The target was the head decoration protein from Cupriavidus.

Target sequence: MQILQEGNHTAEFLLSEGPGQISREQGVLAPTAAALPSGQVLAKNADGKFEPFEEADVATQPAEAVLYGAVPASAVDQPISYIARLAEVAQARLTGYTIAAKAGLASKNIIVR

Starting nanobody, numbered sequentially along the chain: QVQLVESGGGLVQAGGSLRLSCAASGITASDYNTGWYRQAPGKERELVAGIRSSDNKTYYADSVKGRFTISRDNAKNTVYLQMNSLKPEDTAVYYCAASGEENPFKPYWGQGTQVTVSS

Co-folded model of the target and the binder:
């Protein structure tokens, strides 16, 4: 018998969000070498595409979103769903979070708890 | 008509090297996200390496980092994968892929080139 390991469930990071779909958006993720889980902290690059947040780049690419559905590694752009605004998120369930991400997320009314 | 033609595969001993080429026609490769995927028998196709068109940044799967190098020659409209320190687990069909504004999520694919690494 094979025991299957569950990965992170979609939206485990999400404590609350605005009514309807006001907190969620669709966007484009730039190519990434690794799969990204639900709860990945995201920043936007100069072309308007998302990338994993990197603290070293915070001055030019502040954190502004949290990935809703997990995505695989890809050499091409990928469509994504993300939390764009008006949400509370559990810090312990985020991926790639550092204190440097807090201000950018807060500026979108994404409150890290 | 977009065409991607891979070449350079073959049989090589473990520890050896190969250089794969992906000659593009019908597109200018530097305007496209380009990359290499591989698929071993019974496995899903997996990312190996890529070049992001927006900033020309290269990236690699962990399993090949430090051993493989992706590059592009714009004059020849060709993307390369230099594969060093080859291992038997690198045995696969290698596919070139390209995507741009007209095909952002569904790349053009080449036909593939077989790489076989013997121990």
């Amino acid at each position: 018998m094979q025991i299957l390991q569950e990965g992170n469930h979609t939206a485990e990071f999400l404590l609350s969000e605005g009514p309807g779909q006001i907190s969620r958006e669709q966007g484009v993720l730039a190519p990434t070498a690794a799969a990204l889980p639900s709860g990945q902290v995201l920043a936007k690059n100069a072309d308007g595409k998302f990338e994993p947040f990197e603290e070293a780049d915070v001055a030019t690419q502040p954190a502004e979103a949290v990935l809703y559905g997990a995505v695989p590694a890809s050499a091409v752009d990928q469509p994504i769903s993300y939390i764009a605004r008006l949400a509370e998120v559990a810090q312990a369930r985020l991926t790639g979070y550092t204190i440097a991400a807090k201000a950018g997320l807060a500026s979108k009314n994404i409150i890290v708890r | 008509q977009v065409q991607l033609v891979e070449s350079g595969g073959g049989l090589v001993q473990a520890g050896g090297s190969l250089r794969l080429s992906c000659a593009a026609s019908g597109i200018t490769a530097s305007d496209y996200n380009t990359g290499w995927y591989r698929q071993a028998p019974g496995k899903e196709r997996e990312l190996v390496a890529g070049i992001r068109s927006s900033d020309n940044k290269t990236y690699y799967a962990d399993s090949v980092k430090g051993r493989f190098t992706i590059s592009r020659d714009n004059a020849k409209n060709t993307v390369y994968l230099q594969m060093n320190s080859l291992k038997p687990e690198d045995t696969a069909v290698y596919y070139c892929a390209a995507s741009g504004e007209e095909n952002p999520f569904k790349p053009y694919w080449g036909q593939g080139t077989q790489v076989t690494v013997s121990s």

All structures and binding changes here were predicted by computation, not measured.

The first mutant, P104→K, replaced a CDR3 proline that only grazed target V76 and D77. One would expect it to bind far more weakly than the starting design. No reliable bound structure emerged. With so little contact to lose, the proline may have mattered for the shape of the loop.

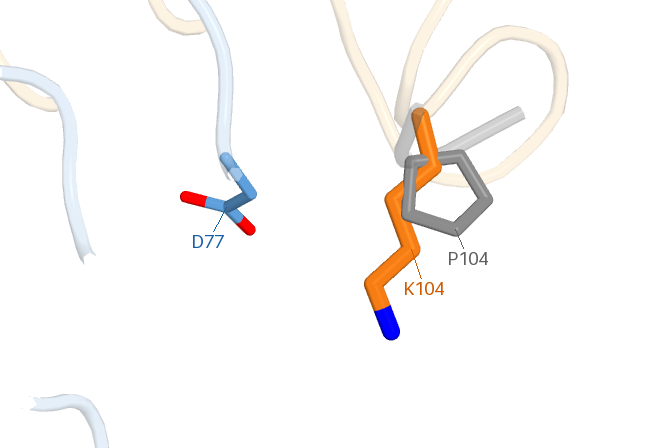
P104→K beside target D77, with the old side chain in gray, the new one in orange and the target in blue. The close-ups each come from a single predicted structure, whose polar contacts are dashed; only those that persist from model to model count as bonds in the text.

R52→D + F105→L changed a CDR2 arginine that lay against target P31 and formed a salt bridge with target E51, plus a CDR3 phenylalanine covering target V28, D77, Q78 and P79. Predicted engagement faded sharply, leaving no convincing complex. Aspartate could repel the target's glutamate, and leucine offers less surface than an aromatic ring, but their effects could not be separated.

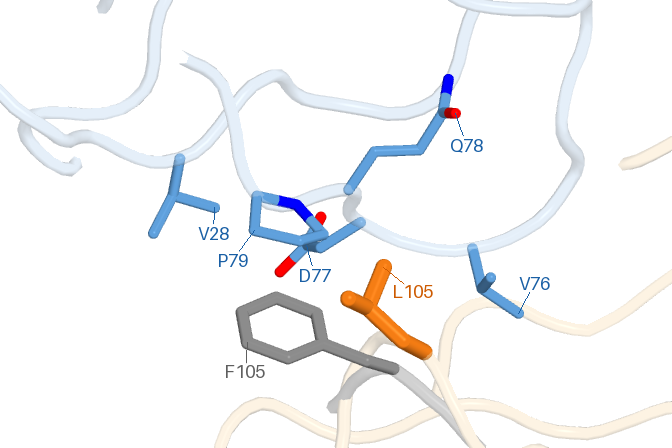
F105→L near target V28 and V76 to P79, superimposed on the earlier design's pose.

Y59→P removed a CDR2 ring that rested on target P31, T32, A33 and A75. This mutant was predicted to associate about as readily as the starting design and was not kept. Proline reached only target A33, which binder L47 stopped touching. The tyrosine's broad footprint was apparently dispensable.

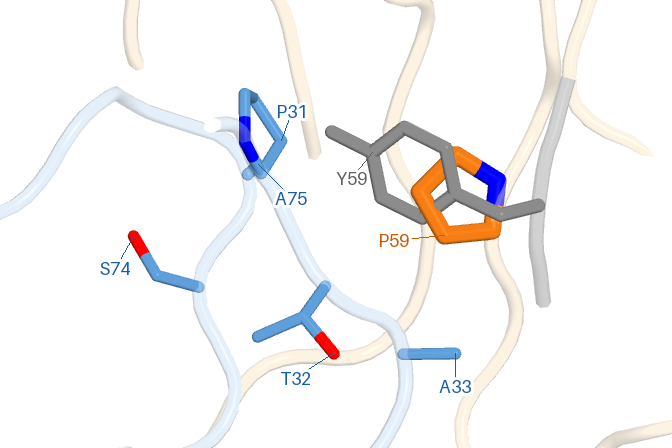
Y59→P with target P31, T32, A33, S74 and A75.

P104→A put a small side chain at the proline bordering target V76 and D77. Following this substitution, modelled binding was much weaker, and the nanobody could not be placed with confidence. Alanine is neither bulky nor charged, which pointed to loss of the proline itself as the problem.

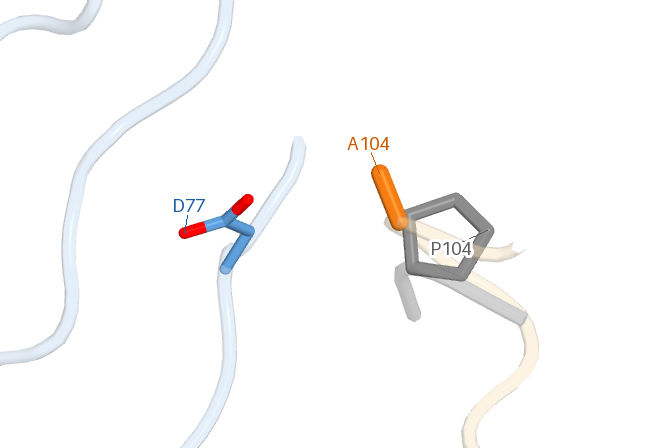
P104→A beside target D77.

G35→S + S99→D altered a CDR1 glycine that skimmed target A75 and a CDR3 serine resting on target V76. One would expect far weaker binding than with the starting design, and no dependable pose was found. Either larger side chain might have crowded this nonpolar patch, where burying an aspartate would also be costly.

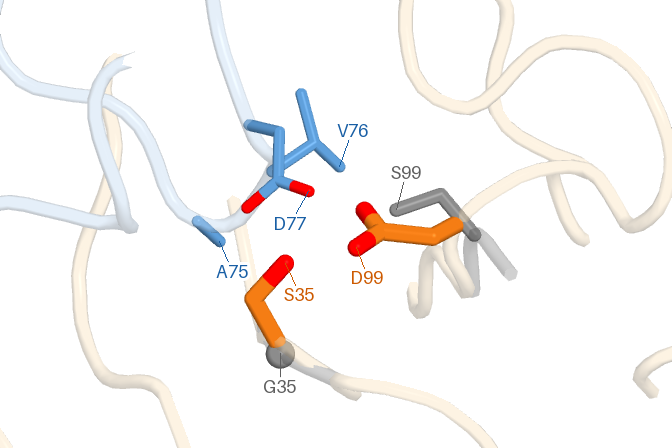
G35→S + S99→D near target A75, V76 and D77, overlaid on the earlier design's pose.

P107→A replaced the CDR3 proline lying against target V76. Computed engagement fell steeply, with no trustworthy complex. The ring probably both covered the valine and restrained the end of the loop.

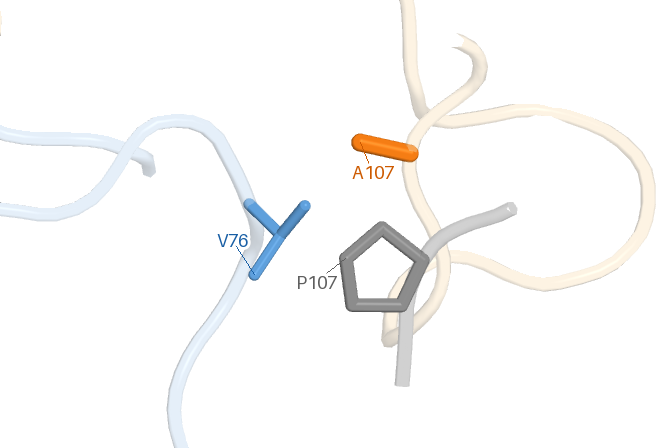
P107→A beside target V76.

R52→M exchanged the arginine contacting target P31 and E51 for a long, neutral side chain. The mutant was predicted to associate far less readily, and its placement was uncertain. Methionine can pack but cannot form a salt bridge, suggesting that the charge mattered.

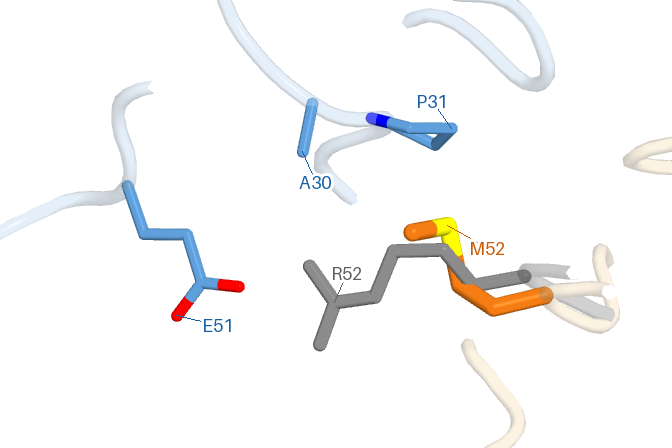
R52→M near target A30, P31 and E51, superimposed on the earlier design's pose.

S54→P changed a CDR2 serine that just reached target D47. Following the substitution, predicted binding was stronger, making this the best design so far. The proline packed against target D47. Because its ring restricts backbone rotation, it may also have steadied the loop carrying binder R52.

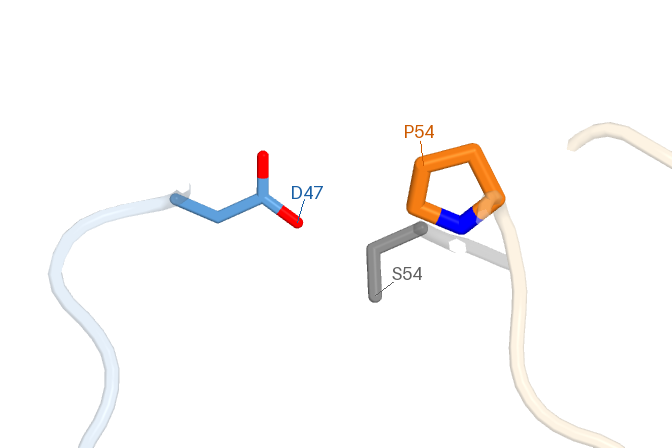
S54→P beside target D47.

With P54 carried forward, K57→L replaced a CDR2 lysine in marginal contact with target E51. One would expect much weaker binding than with the best design so far. No credible complex emerged. Charges attract without close packing, so the lysine may have helped complement the target's acidic patch.

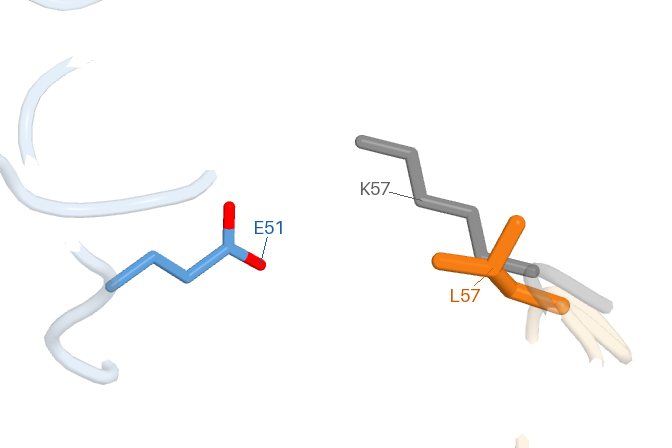
K57→L beside target E51.

T34→I + T58→P changed a CDR1 threonine that brushed target A75 and a CDR2 threonine with no consistent target contact. Predicted engagement intensified, and both substitutions joined P54 in the best design so far. Neither new residue touched the target steadily, while binder N33 lost its hydrogen bond to target D77 and binder Y59 left target A75. The contacts did not explain the gain, and neither substitution could be credited alone.

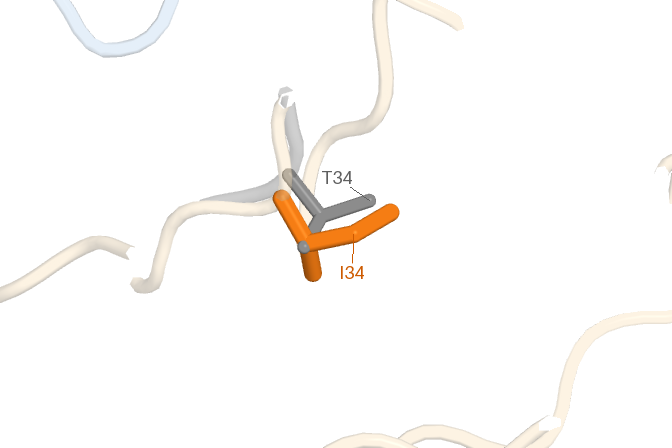
T34→I, with no target residue close enough to draw.

P54→S + N56→G removed the proline resting on target D47 and a CDR2 asparagine with no regular target partner. The mutant was modelled to associate far less readily than the best design so far. Serine only grazed target N45 and D47, and glycine made no lasting contact. Binder N33 regained its hydrogen bond to target D77 and binder R52 gained one to the backbone of target P31, but these apparently could not offset lost packing or a looser loop.

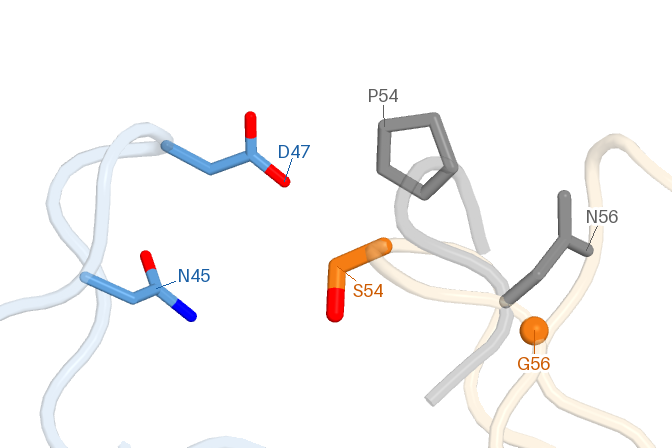
P54→S + N56→G with target N45 and D47.

P54→S + E102→I paired the same reversion beside target D47 with replacement of a CDR3 glutamate that lacked steady target contact. Following these substitutions, computed binding was far weaker. Isoleucine found no stable partner, serine again skimmed target N45 and D47, and the same hydrogen bonds appeared. Given the earlier gain from S54→P alone, losing the proline was the likeliest common cause.

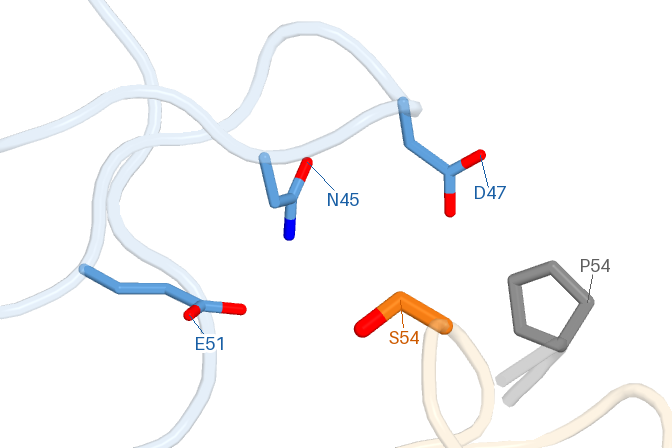
P54→S with target N45, D47 and E51.

P104→H replaced a proline that, in the best design so far, made a backbone-to-backbone hydrogen bond with target D77. One would expect this mutant to bind much more weakly. Histidine still hydrogen-bonded to target D77 and packed against it, but the backbone pairing was gone. Loop geometry seemed to count for more than added side-chain contact.

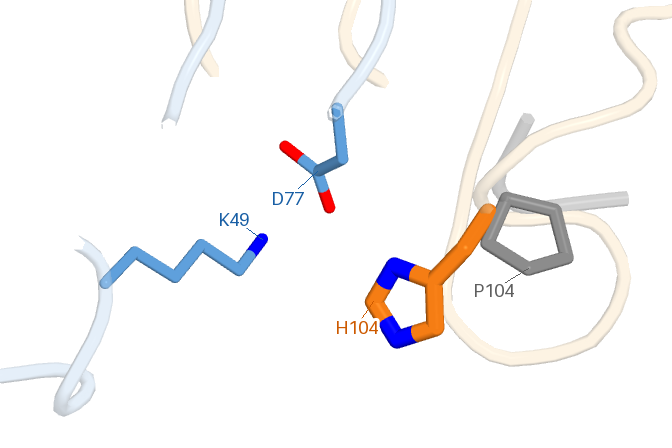
P104→H with target K49 and D77.

R52→Y + F105→Y changed the arginine then touching target A30, P31 and E51, plus the phenylalanine over target V28 and D77 to P79. Predicted engagement dropped sharply, with no reliable pose. Tyrosine at 52 could not preserve the salt bridge, and earlier results made that a plausible cause. The effect of the added hydroxyl at 105 remained unknown.

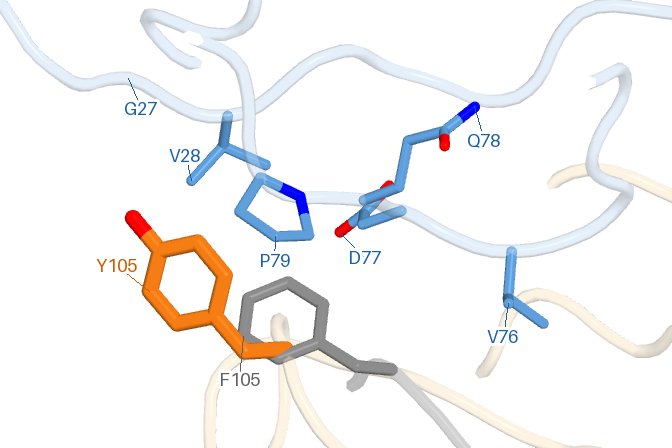
F105→Y with target G27, V28 and V76 to P79.

S99→G removed the CDR3 side chain that lay against target V76. The mutant was predicted to associate more readily and became the best design so far. Glycine only brushed the valine, and binder N33 recovered its hydrogen bond to target D77, although binder L47 and Y59 lost contact with target A33 and T32, respectively. Taking a polar hydroxyl away from a nonpolar surface may have let the nanobody settle more comfortably.

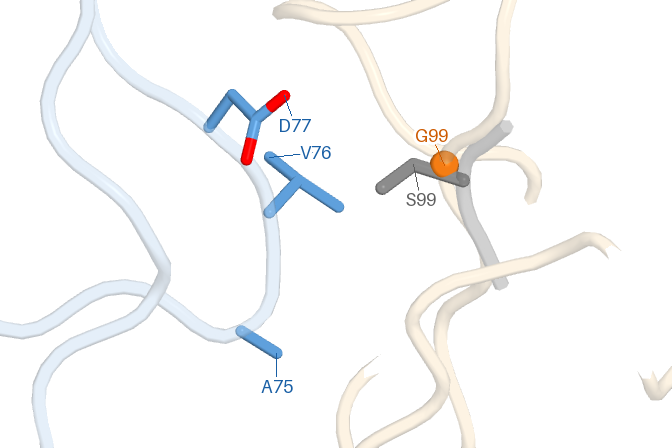
S99→G with target A75, V76 and D77.

With G99 retained, R52→H shortened the side chain that rested on target P31 and paired with target E51. Following this substitution, modelled binding was far weaker, and no convincing complex formed. Histidine is mostly neutral and has less reach, so it probably could not maintain the salt bridge.

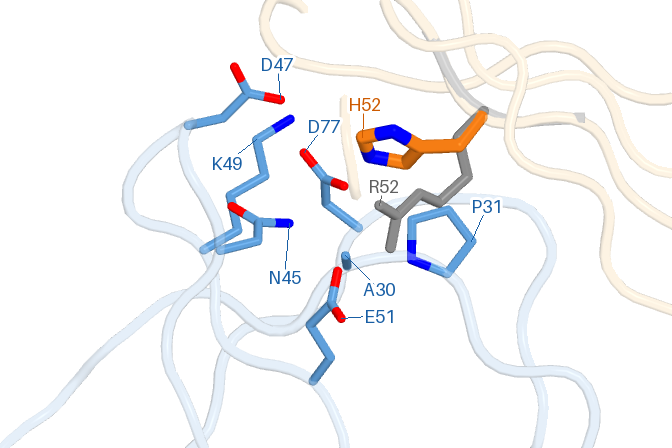
R52→H near target P31, D47, K49 and E51, overlaid on the earlier design's pose.

P107→W put a large aromatic residue in place of the proline on target V76. One would expect far weaker binding than with the best design so far, and the bound arrangement was unresolved. Tryptophan may have been too bulky, but since alanine also fared badly, a need for proline's shape and rigidity fitted both results better.

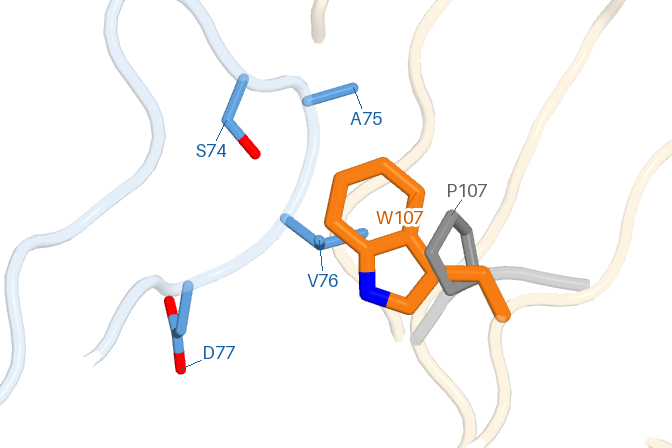
P107→W near target S74 to D77, superimposed on the earlier design's pose.

N33→F replaced the CDR1 asparagine that touched target P31 and hydrogen-bonded to target D77. Computed engagement faded greatly, without a dependable pose. An earlier design had improved while losing that hydrogen bond, so crowding by the ring, or its nonpolar surface beside the aspartate, seemed the likelier explanation.

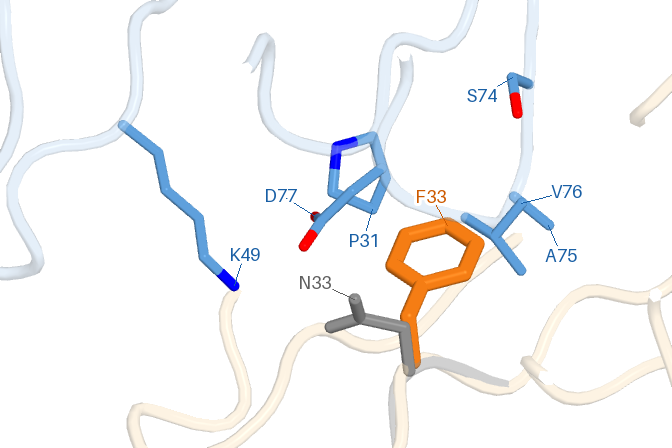
N33→F near target P31, K49 and S74 to D77, overlaid on the earlier design's pose.

P104→G removed the ring from the residue whose backbone paired with that of target D77. The mutant was predicted to associate less readily, though the setback was milder than with the other replacements here. Glycine kept no steady target contact, while binder Y59 regained target T32. A more flexible loop probably held the backbone hydrogen bond poorly.

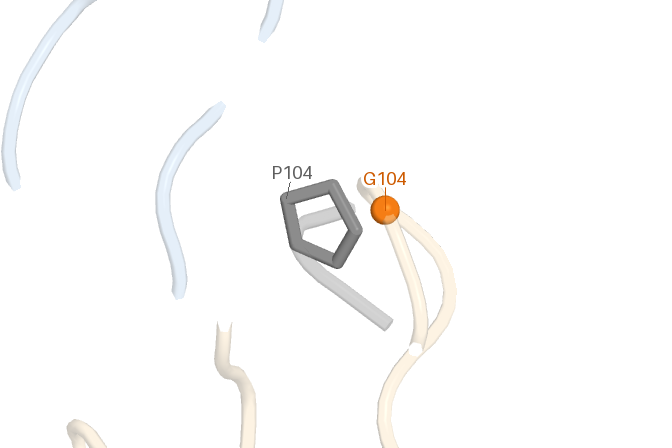
P104→G, with no target residue close enough to draw.

The best design overall carried T34→I + S54→P + T58→P + S99→G. It had a confidently modelled interface and was predicted to bind far better than the starting nanobody.

Final sequence: QVQLVESGGGLVQAGGSLRLSCAASGITASDYNIGWYRQAPGKERELVAGIRSPDNKPYYADSVKGRFTISRDNAKNTVYLQMNSLKPEDTAVYYCAAGGEENPFKPYWGQGTQVTVSS

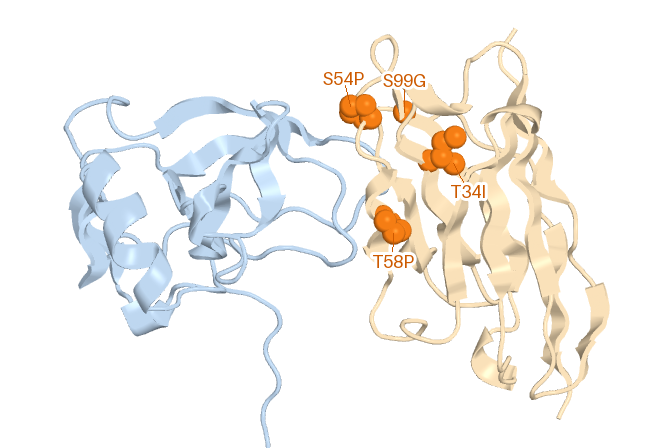
The whole final complex, with the target in pale blue, the binder in pale orange and side chains differing from the start as orange spheres.

The predictions favored a binder that fitted closely around the target's A75 to P79 stretch. That meant proline at 104 for backbone pairing with target D77, proline at 107 against target V76, and glycine at 99. Binder F105 covered target V28 and D77 to P79, although it was never changed alone. Framework Y37 and L47 both contacted target A75 and went untested.

Around target P31, D47 and E51, the predictions favored a small polar asparagine at binder position 33, positively charged arginine at 52 and lysine at 57, and proline at 54. Binder I34 and P58 helped as a pair, while position 59 tolerated losing its aromatic ring. The predictions argued against removing those positive charges, adding aromatic bulk at 33, enlarging 35 and 99 together, or replacing the prolines at 54, 104 and 107, even when new hydrogen bonds appeared in return.